# Mutating a minibinder against SsgA

The target is the Streptomyces sporulation and cell division protein SsgA, from *Actinacidiphila paucisporea*.

Target sequence: MPIDNRPVRTATTGYLMLSEEHLVPVAAELVYRPRDPLAVSMVLCGPDGVEAAWTFAWQILAQGLVAPAGEGDLRVRPVPARGTTPAVELRMTSSFTARVLLPAREIGYFVGKIRGRAHVDASHIRRSLDAELSAIREAI

Starting binder, a 76-residue minibinder: MVIYDYVETVRDPRTGRKYNVYRSDKSGDLLVFARSPEDLERLARFLIEDKGVSEEDLEIIPRFGGVTVNAVLIRV

A model of the two together, with the target as the first chain:
Amino acid sequence: MPIDNRPVRTATTGYLMLSEEHLVPVAAELVYRPRDPLAVSMVLCGPDGVEAAWTFAWQILAQGLVAPAGEGDLRVRPVPARGTTPAVELRMTSSFTARVLLPAREIGYFVGKIRGRAHVDASHIRRSLDAELSAIREAI
Amino acid sequence: MVIYDYVETVRDPRTGRKYNVYRSDKSGDLLVFARSPEDLERLARFLIEDKGVSEEDLEIIPRFGGVTVNAVLIRV
């Protein structure tokens, strides 16, 4: 199998939670790059037009689709539909505190693509792990 | 559940700053977002002085619950 270095990406619309009852739409783009095989980058464009970026382990996102997951600056959990499709909630406390809902179906599809890619590229991923591991584990 | 839908972006001609305006789908109240805490007071001033918003209808919201938002609410 040739090594596929193409990024896996998805763009979706989610919601920034101002409270449990008040939502404002946000744009999100998630990118997985095989050269950084444990990580996903997410860019949110908030209602203020300011972009914020996070890098975290893709497995936290995968686990968060079914049960609360994560540690430190990122928590991910499934939530019931809020008058829309089922969602995952990301709670981020890095440079500021934010709670964001993303559509669970689109995130699940994204994670599925990563999981398939990671299986195919296992030997390539092993060579990269030592260099990237400390960056991925920044959640502590 | 209240969703705030994007309406428009307004520009302060004095400063060149731009502010995104959202409207509640339930009440019609507006949320206007600043880019930073220091812009929040400038935004409130712009809304009162240039857009004619009554101070009584305006609330500065640096945080909503535990979440930092840097917004101004305009009651309609």

Nothing here was measured: every structure and outcome comes from computational prediction.

## V2I and L58I

Modelled against the target, V2I with L58I comes out level with the starting design, which we keep. Binder Val2, in the first strand, makes backbone hydrogen bonds with target Glu21 and Leu23 and rests against His22. Isoleucine does the same, as you might expect of another β-branched residue. Binder position 58, in the fourth strand, has no lasting contact with the target in either form.

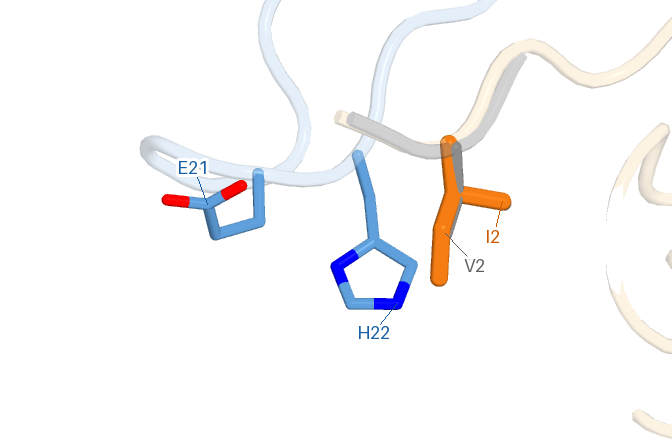
V2I near target Glu21 and His22, with the old side chain gray, the new one orange and target residues blue. Dashes in these pictures mark polar contacts in a single prediction; the text counts only contacts that most of the models share.

## Y22E and R35Y

After Y22E and R35Y, the binder is predicted to hold the target far more loosely than the best design so far does. Binder Tyr22, in the second strand, lay across target Val24, Pro25 and Pro47, while the loop residue Arg35 leaned on target Val50. The candidate cannot be placed reliably. Putting a carboxylate on that nonpolar patch is a plausible cause, though Tyr35 may contribute.

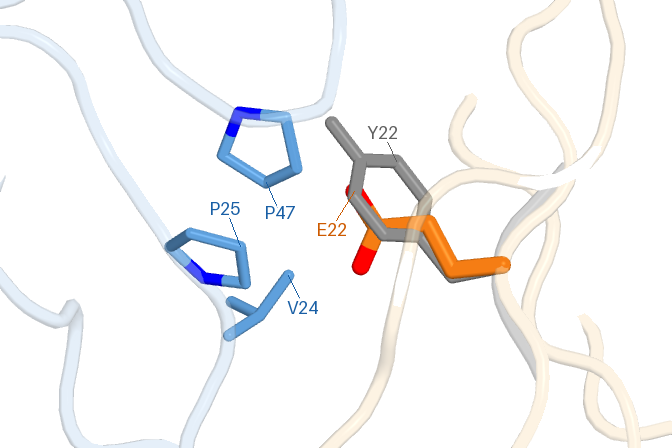
Y22E laid onto the earlier design's pose, with target Val24, Pro25 and Pro47.

## N20D and A34V

The predicted affinity with N20D and A34V falls far short of the best design so far, and the binding position again becomes uncertain. Binder Asn20, in the second strand, hydrogen-bonded to the backbone of target Pro47, and Ala34, in the third, grazed target Asp48. Aspartate cannot donate a hydrogen bond as the amide can, and it brings negative charge near Asp48. Either that or the bulkier valine could be responsible.

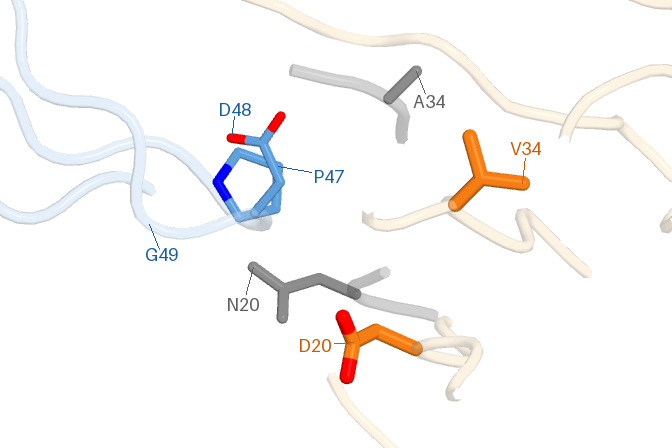
N20D and A34V with target Pro47, Asp48 and Gly49.

## A34R and R35D

The calculation puts A34R with R35D far below the best design so far. The binder's small Ala34, beside target Asp48, becomes long and charged, and its Arg35, against target Val50, becomes short and acidic. With no trustworthy pose to inspect, I can only suggest that Asp35 is repelled by Asp48, or that position 34 has little room.

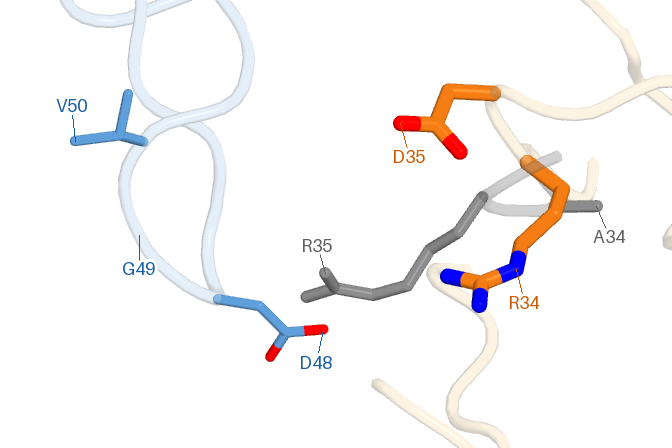
R35D and A34R with target Asp48, Gly49 and Val50.

## N20L and R35K

With N20L and R35K, the binder is expected to hold on about as tightly as the best design so far, so neither mutation is kept. Binder Leu20 gives up the hydrogen bond to target Pro47 and only brushes Gly46, Pro47 and Gly49. Lys35 trades the Val50 contact for a hydrogen bond to the backbone of target Asp48, and binder Phe33 picks up target Leu18. The Asn20 hydrogen bond thus looks dispensable, at least alongside these gains.

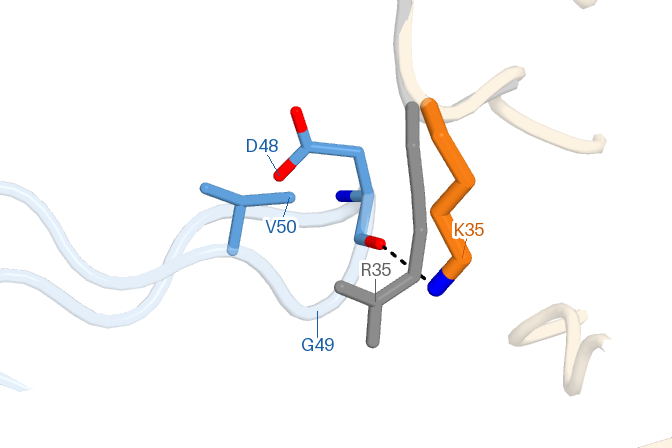
R35K with target Asp48, Gly49 and Val50.

## M1Q and V67A

The computed affinity with M1Q and V67A roughly matches that of the best design so far, which stays in place. Binder Met1 touched target Glu21, Leu23 and Arg82 and hydrogen-bonded to Glu21 through its backbone; glutamine retains only the Leu23 contact. In the binder's late loop, Val67 skimmed target Met17, Thr97 and Ala98, whereas alanine just reaches Thr97. Neither original side chain appears to contribute much.

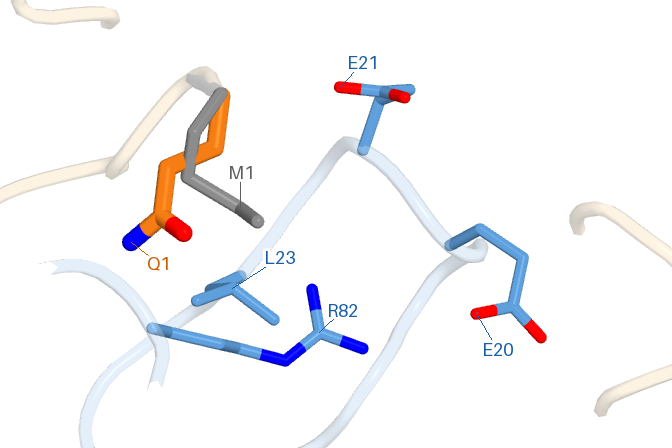
M1Q with target Glu20, Glu21, Leu23 and Arg82.

## Y4F and R35Y

In the model, Y4F with R35Y ranks below the best design so far. Binder Tyr4, in the first strand, sat against target Leu18, His22 and Val24. Phenylalanine keeps the first two, along with the backbone pairing to Leu23, but loses Val24. Tyr35 leaves target Val50 and scarcely reaches Asp48, and binder Phe64 loses target Ser19. The missing hydroxyl may matter, but its effect cannot be separated from that of Tyr35.

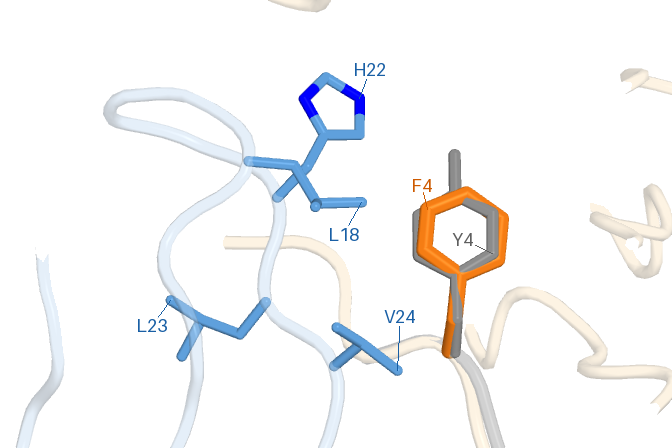
Y4F with target Leu18, His22, Leu23 and Val24.

## M1F and N20L

After M1F and N20L, the predicted hold is looser than that of the best design so far. Binder Phe1 keeps methionine's neighbours and adds target Leu101, but loses the backbone hydrogen bond to Glu21. Leu20 lies against target Pro47 without hydrogen-bonding to it.

Other contacts appear, including a salt bridge from binder Arg35 to target Asp48. However, binder Tyr4 leaves target Val24, and binder Tyr22 leaves Pro25 and Pro47. I infer that these tyrosine contacts outweigh the gains. Since N20L was tolerated alongside R35K, suspicion leans toward Phe1.

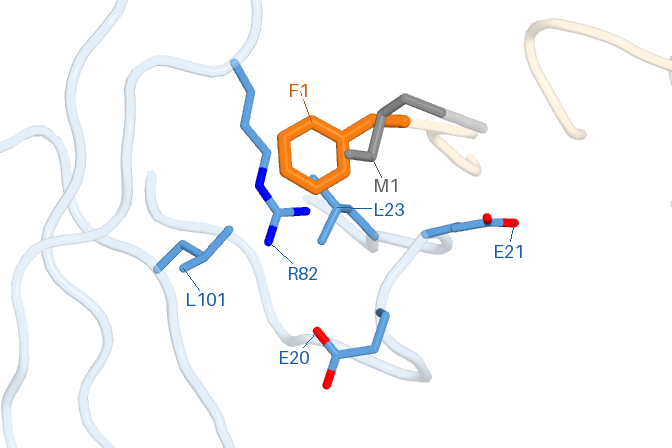
M1F with target Glu20, Glu21, Leu23, Arg82 and Leu101.

## G65D and V67T

The predicted affinity with G65D and V67T exceeds that of the best design so far, and both mutations are carried forward. Binder Gly65 grazed target Leu18, and aspartate also grazes Ser19. Thr67 stays lightly against target Met17 and Thr97 but no longer reaches Ala98. Binder Thr68 gains target Phe96, while Phe64 loses Ser19.

These small changes do not clearly explain the gain. Replacing glycine may steady the loop, and polar side chains may suit its loose contact with the target.

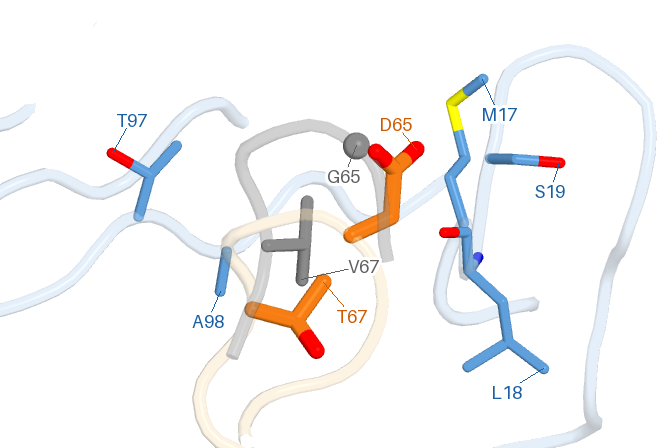
V67T and G65D with target Met17, Leu18, Ser19, Thr97 and Ala98.

## S24N and L58I

Modelling places S24N with L58I above the best design so far, so this pair is carried forward too. Binder Ser24, in the second strand, had no consistent target contact, whereas the longer asparagine just reaches target His22. Position 58 remains out of contact. L58I made no evident difference alongside V2I, which hints at Asn24, but neither was tested alone, and so faint a contact explains little.

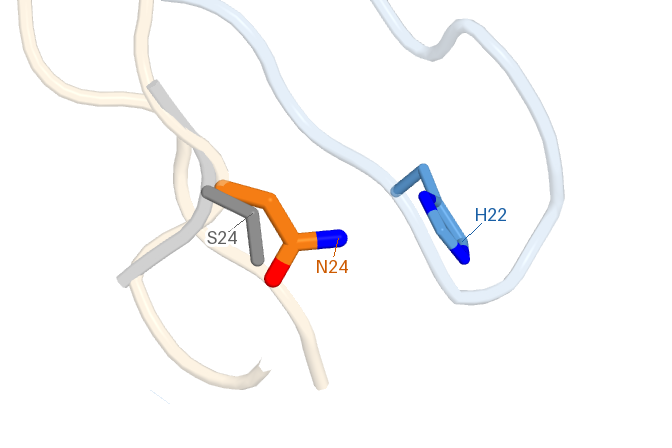
S24N with target His22.

## Y4L and R35L

With Y4L and R35L, the binder is expected to grip far more loosely than the best design so far. In that design, binder Tyr4 also hydrogen-bonds to target His22, and Arg35 to the backbone of target Gly49. Leucine can make neither bond.

Leu4 keeps the strand pairing and touches target His22, Leu23 and Val24, but misses Leu18. Leu35 leaves Val50 and merely brushes Asp48. Binder Asn20 also loses its hydrogen bond, and binder Phe33 swaps target Val24 for Leu18. Hydrophobicity alone seems a poor substitute for the original side chains.

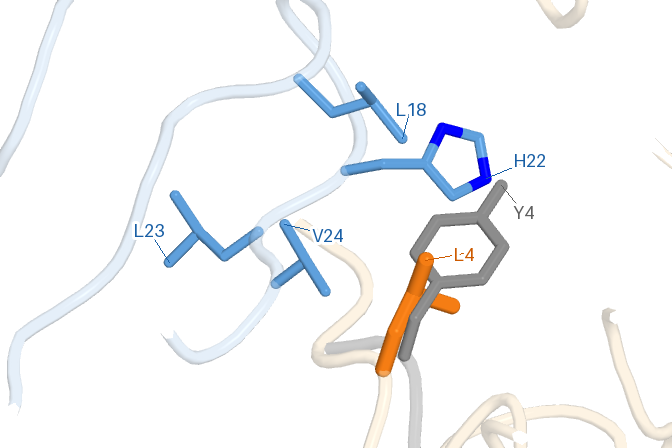
Y4L with target Leu18, His22, Leu23 and Val24.

## Y4L and F64W

The computed affinity with Y4L and F64W trails the best design so far by a wide margin. Binder Leu4 retains the backbone pairing and target Val24, but loses Leu18 and His22. In the late loop, Trp64 keeps phenylalanine's contact with target Leu18 and adds His22. Binder Phe33 and Val69 also gain Leu18, yet Tyr22 loses target Pro25. Both Y4L candidates fare badly, suggesting that extra contacts nearby cannot replace the tyrosine.

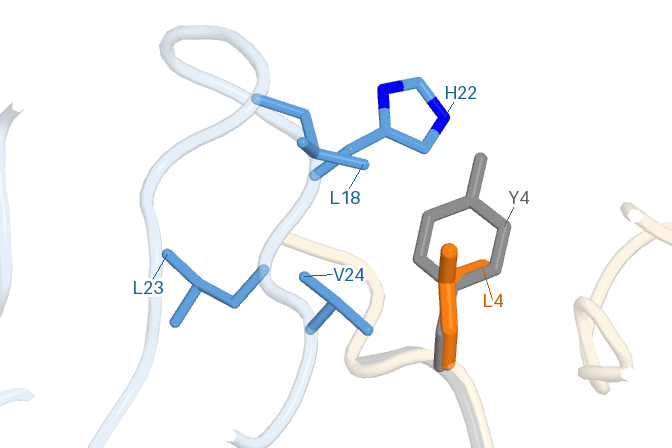
Y4L with target Leu18, His22, Leu23 and Val24.

## T67A and T68I

The prediction for T67A with T68I is about level with the best design so far, and we keep the threonines. Binder position 67 exchanges light contacts with target Met17 and Thr97 for one with Leu18, and Ile68 touches target Phe96 more faintly than threonine did. Binder Phe64 gains target Ser19 and His22, while Val69 loses Leu16 and Pro47. The loop seems able to redistribute its contacts at little cost.

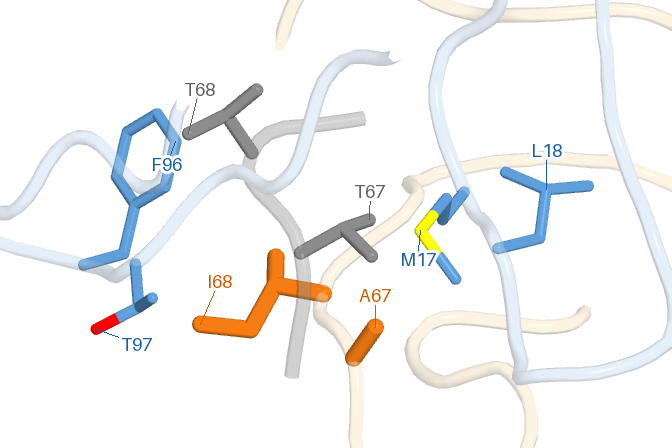
T67A and T68I with target Met17, Leu18, Phe96 and Thr97.

## I3R and R35E

After I3R and R35E, the modelled hold is far weaker than that of the best design so far. Arginine at binder position 3, in the first strand, meets target Tyr15 and Leu23 just as isoleucine did. Glu35 keeps target Val50 but loses the hydrogen bond to Gly49. Binder Tyr4 also loses target Leu18, and Val69 loses Leu16. Both new charges are suspect: one lies against a largely nonpolar patch, and the other is an acid near target Asp48.

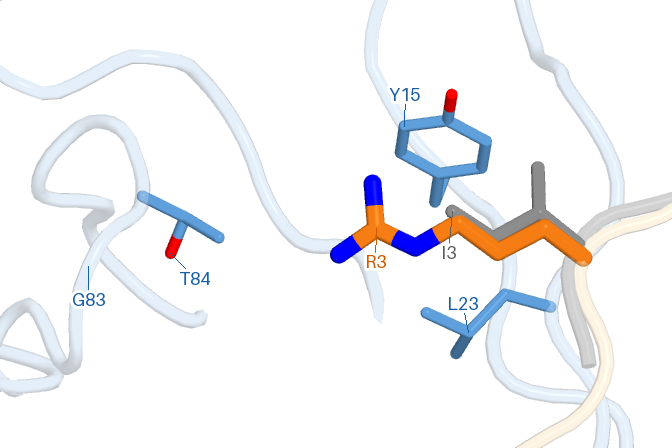
I3R with target Tyr15, Leu23, Gly83 and Thr84.

## R35A and T68A

The expected affinity with R35A and T68A is about equal to that of the best design so far, which we retain. Binder Ala35 loses the hydrogen bond to target Gly49 and only skims Asp48 and Val50, while Ala68 still rests on target Phe96. Arginine therefore looks inessential. The earlier losses involving position 35 more likely reflect the side chain introduced, or the accompanying mutation, than the removal of arginine.

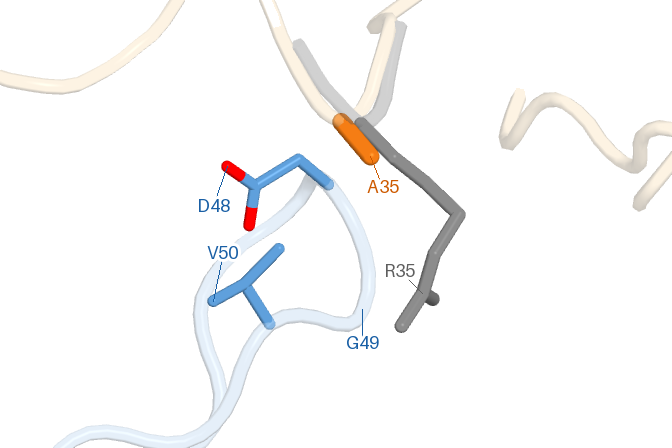
R35A with target Asp48, Gly49 and Val50.

## Y4V and D65N

Computation ranks Y4V with D65N far below the best design so far, and gives no dependable binding position. Valine is too short to span target Leu18, His22 and Val24 as binder Tyr4 did, and it has no hydroxyl. Binder Asp65 only grazed target Leu18 and Ser19, so I suspect position 4, although losing the charge at 65 could contribute.

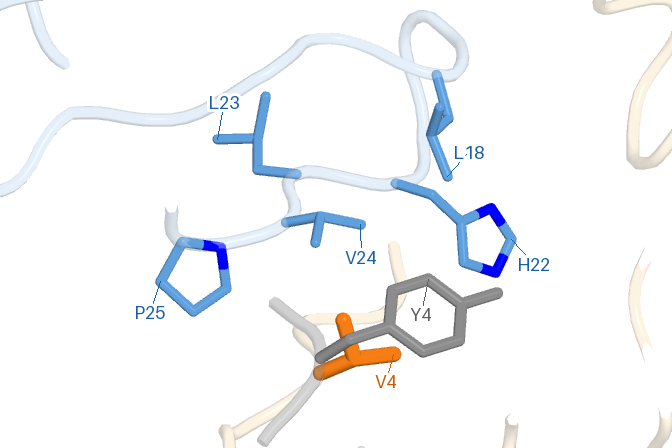
Y4V with target Leu18, His22, Leu23, Val24 and Pro25.

## N24F and F64Y

With N24F and F64Y, the binder is predicted to hold on far more loosely than the best design so far. Binder Phe24 presses on target His22, which asparagine only brushed, while Tyr64 loses Leu18 and finds no lasting partner. The binder shifts, gaining contacts such as a hydrogen bond from its Asp29 to target His22. But binder Val2 loses its backbone pairing with target Glu21, and Met1 leaves Glu21 and Arg82. Added bulk around His22 may be displacing the end of the first strand.

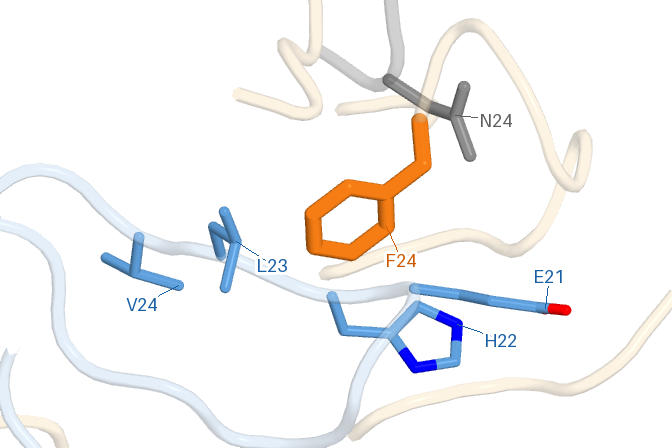
N24F with target Glu21, His22, Leu23 and Val24.

## The final design

The best design overall carries S24N, L58I, G65D and V67T. It is predicted to bind far better than the starting design, with a confidently modelled interface.

Final sequence: MVIYDYVETVRDPRTGRKYNVYRNDKSGDLLVFARSPEDLERLARFLIEDKGVSEEDIEIIPRFDGTTVNAVLIRV

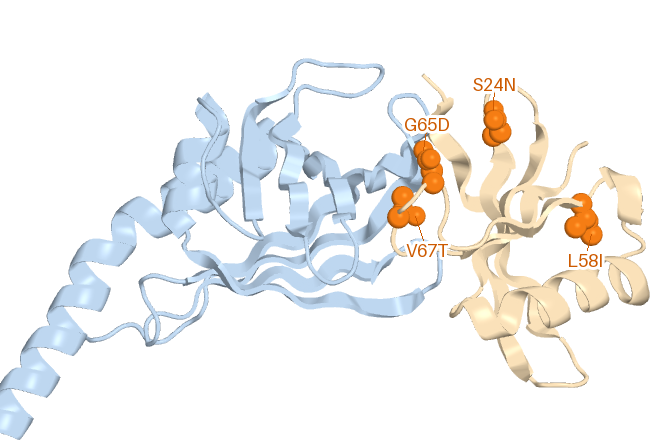
The whole final complex, with the target pale blue, the binder pale orange and the side chains that differ from the start as orange spheres.

## What SsgA wants from a binder

The predictions favor a binder strand that pairs, through positions 2 and 4, with the backbone of target Glu21 and Leu23. Valine or isoleucine serves at 2, and isoleucine at 3 covers target Tyr15 and Leu23. The clearest preference is for tyrosine at 4, spanning target Leu18, His22 and Val24. Every candidate replacing it fared worse, although each carried a second mutation.

They also favor keeping binder Tyr22 and Phe33 over the nonpolar surface around target Val24 and Pro47, with Phe64 on Leu18 and Val69 on Leu16 and Pro47. The gains came from paired mutations at the margins or away from the interface, mostly to modest polar residues. Binder positions 67 and 68 tolerate alanine, and 35 accepts arginine, lysine or alanine.

The modelled losses argue against acids at binder positions 20, 22 and 35, which face the target's Pro47–Val50 stretch. They also counsel caution with arginine at 3 and with extra bulk at 1, 24, 34 and 64. New contacts appear to be worth little when they come at the expense of the strand pairing or the two tyrosines.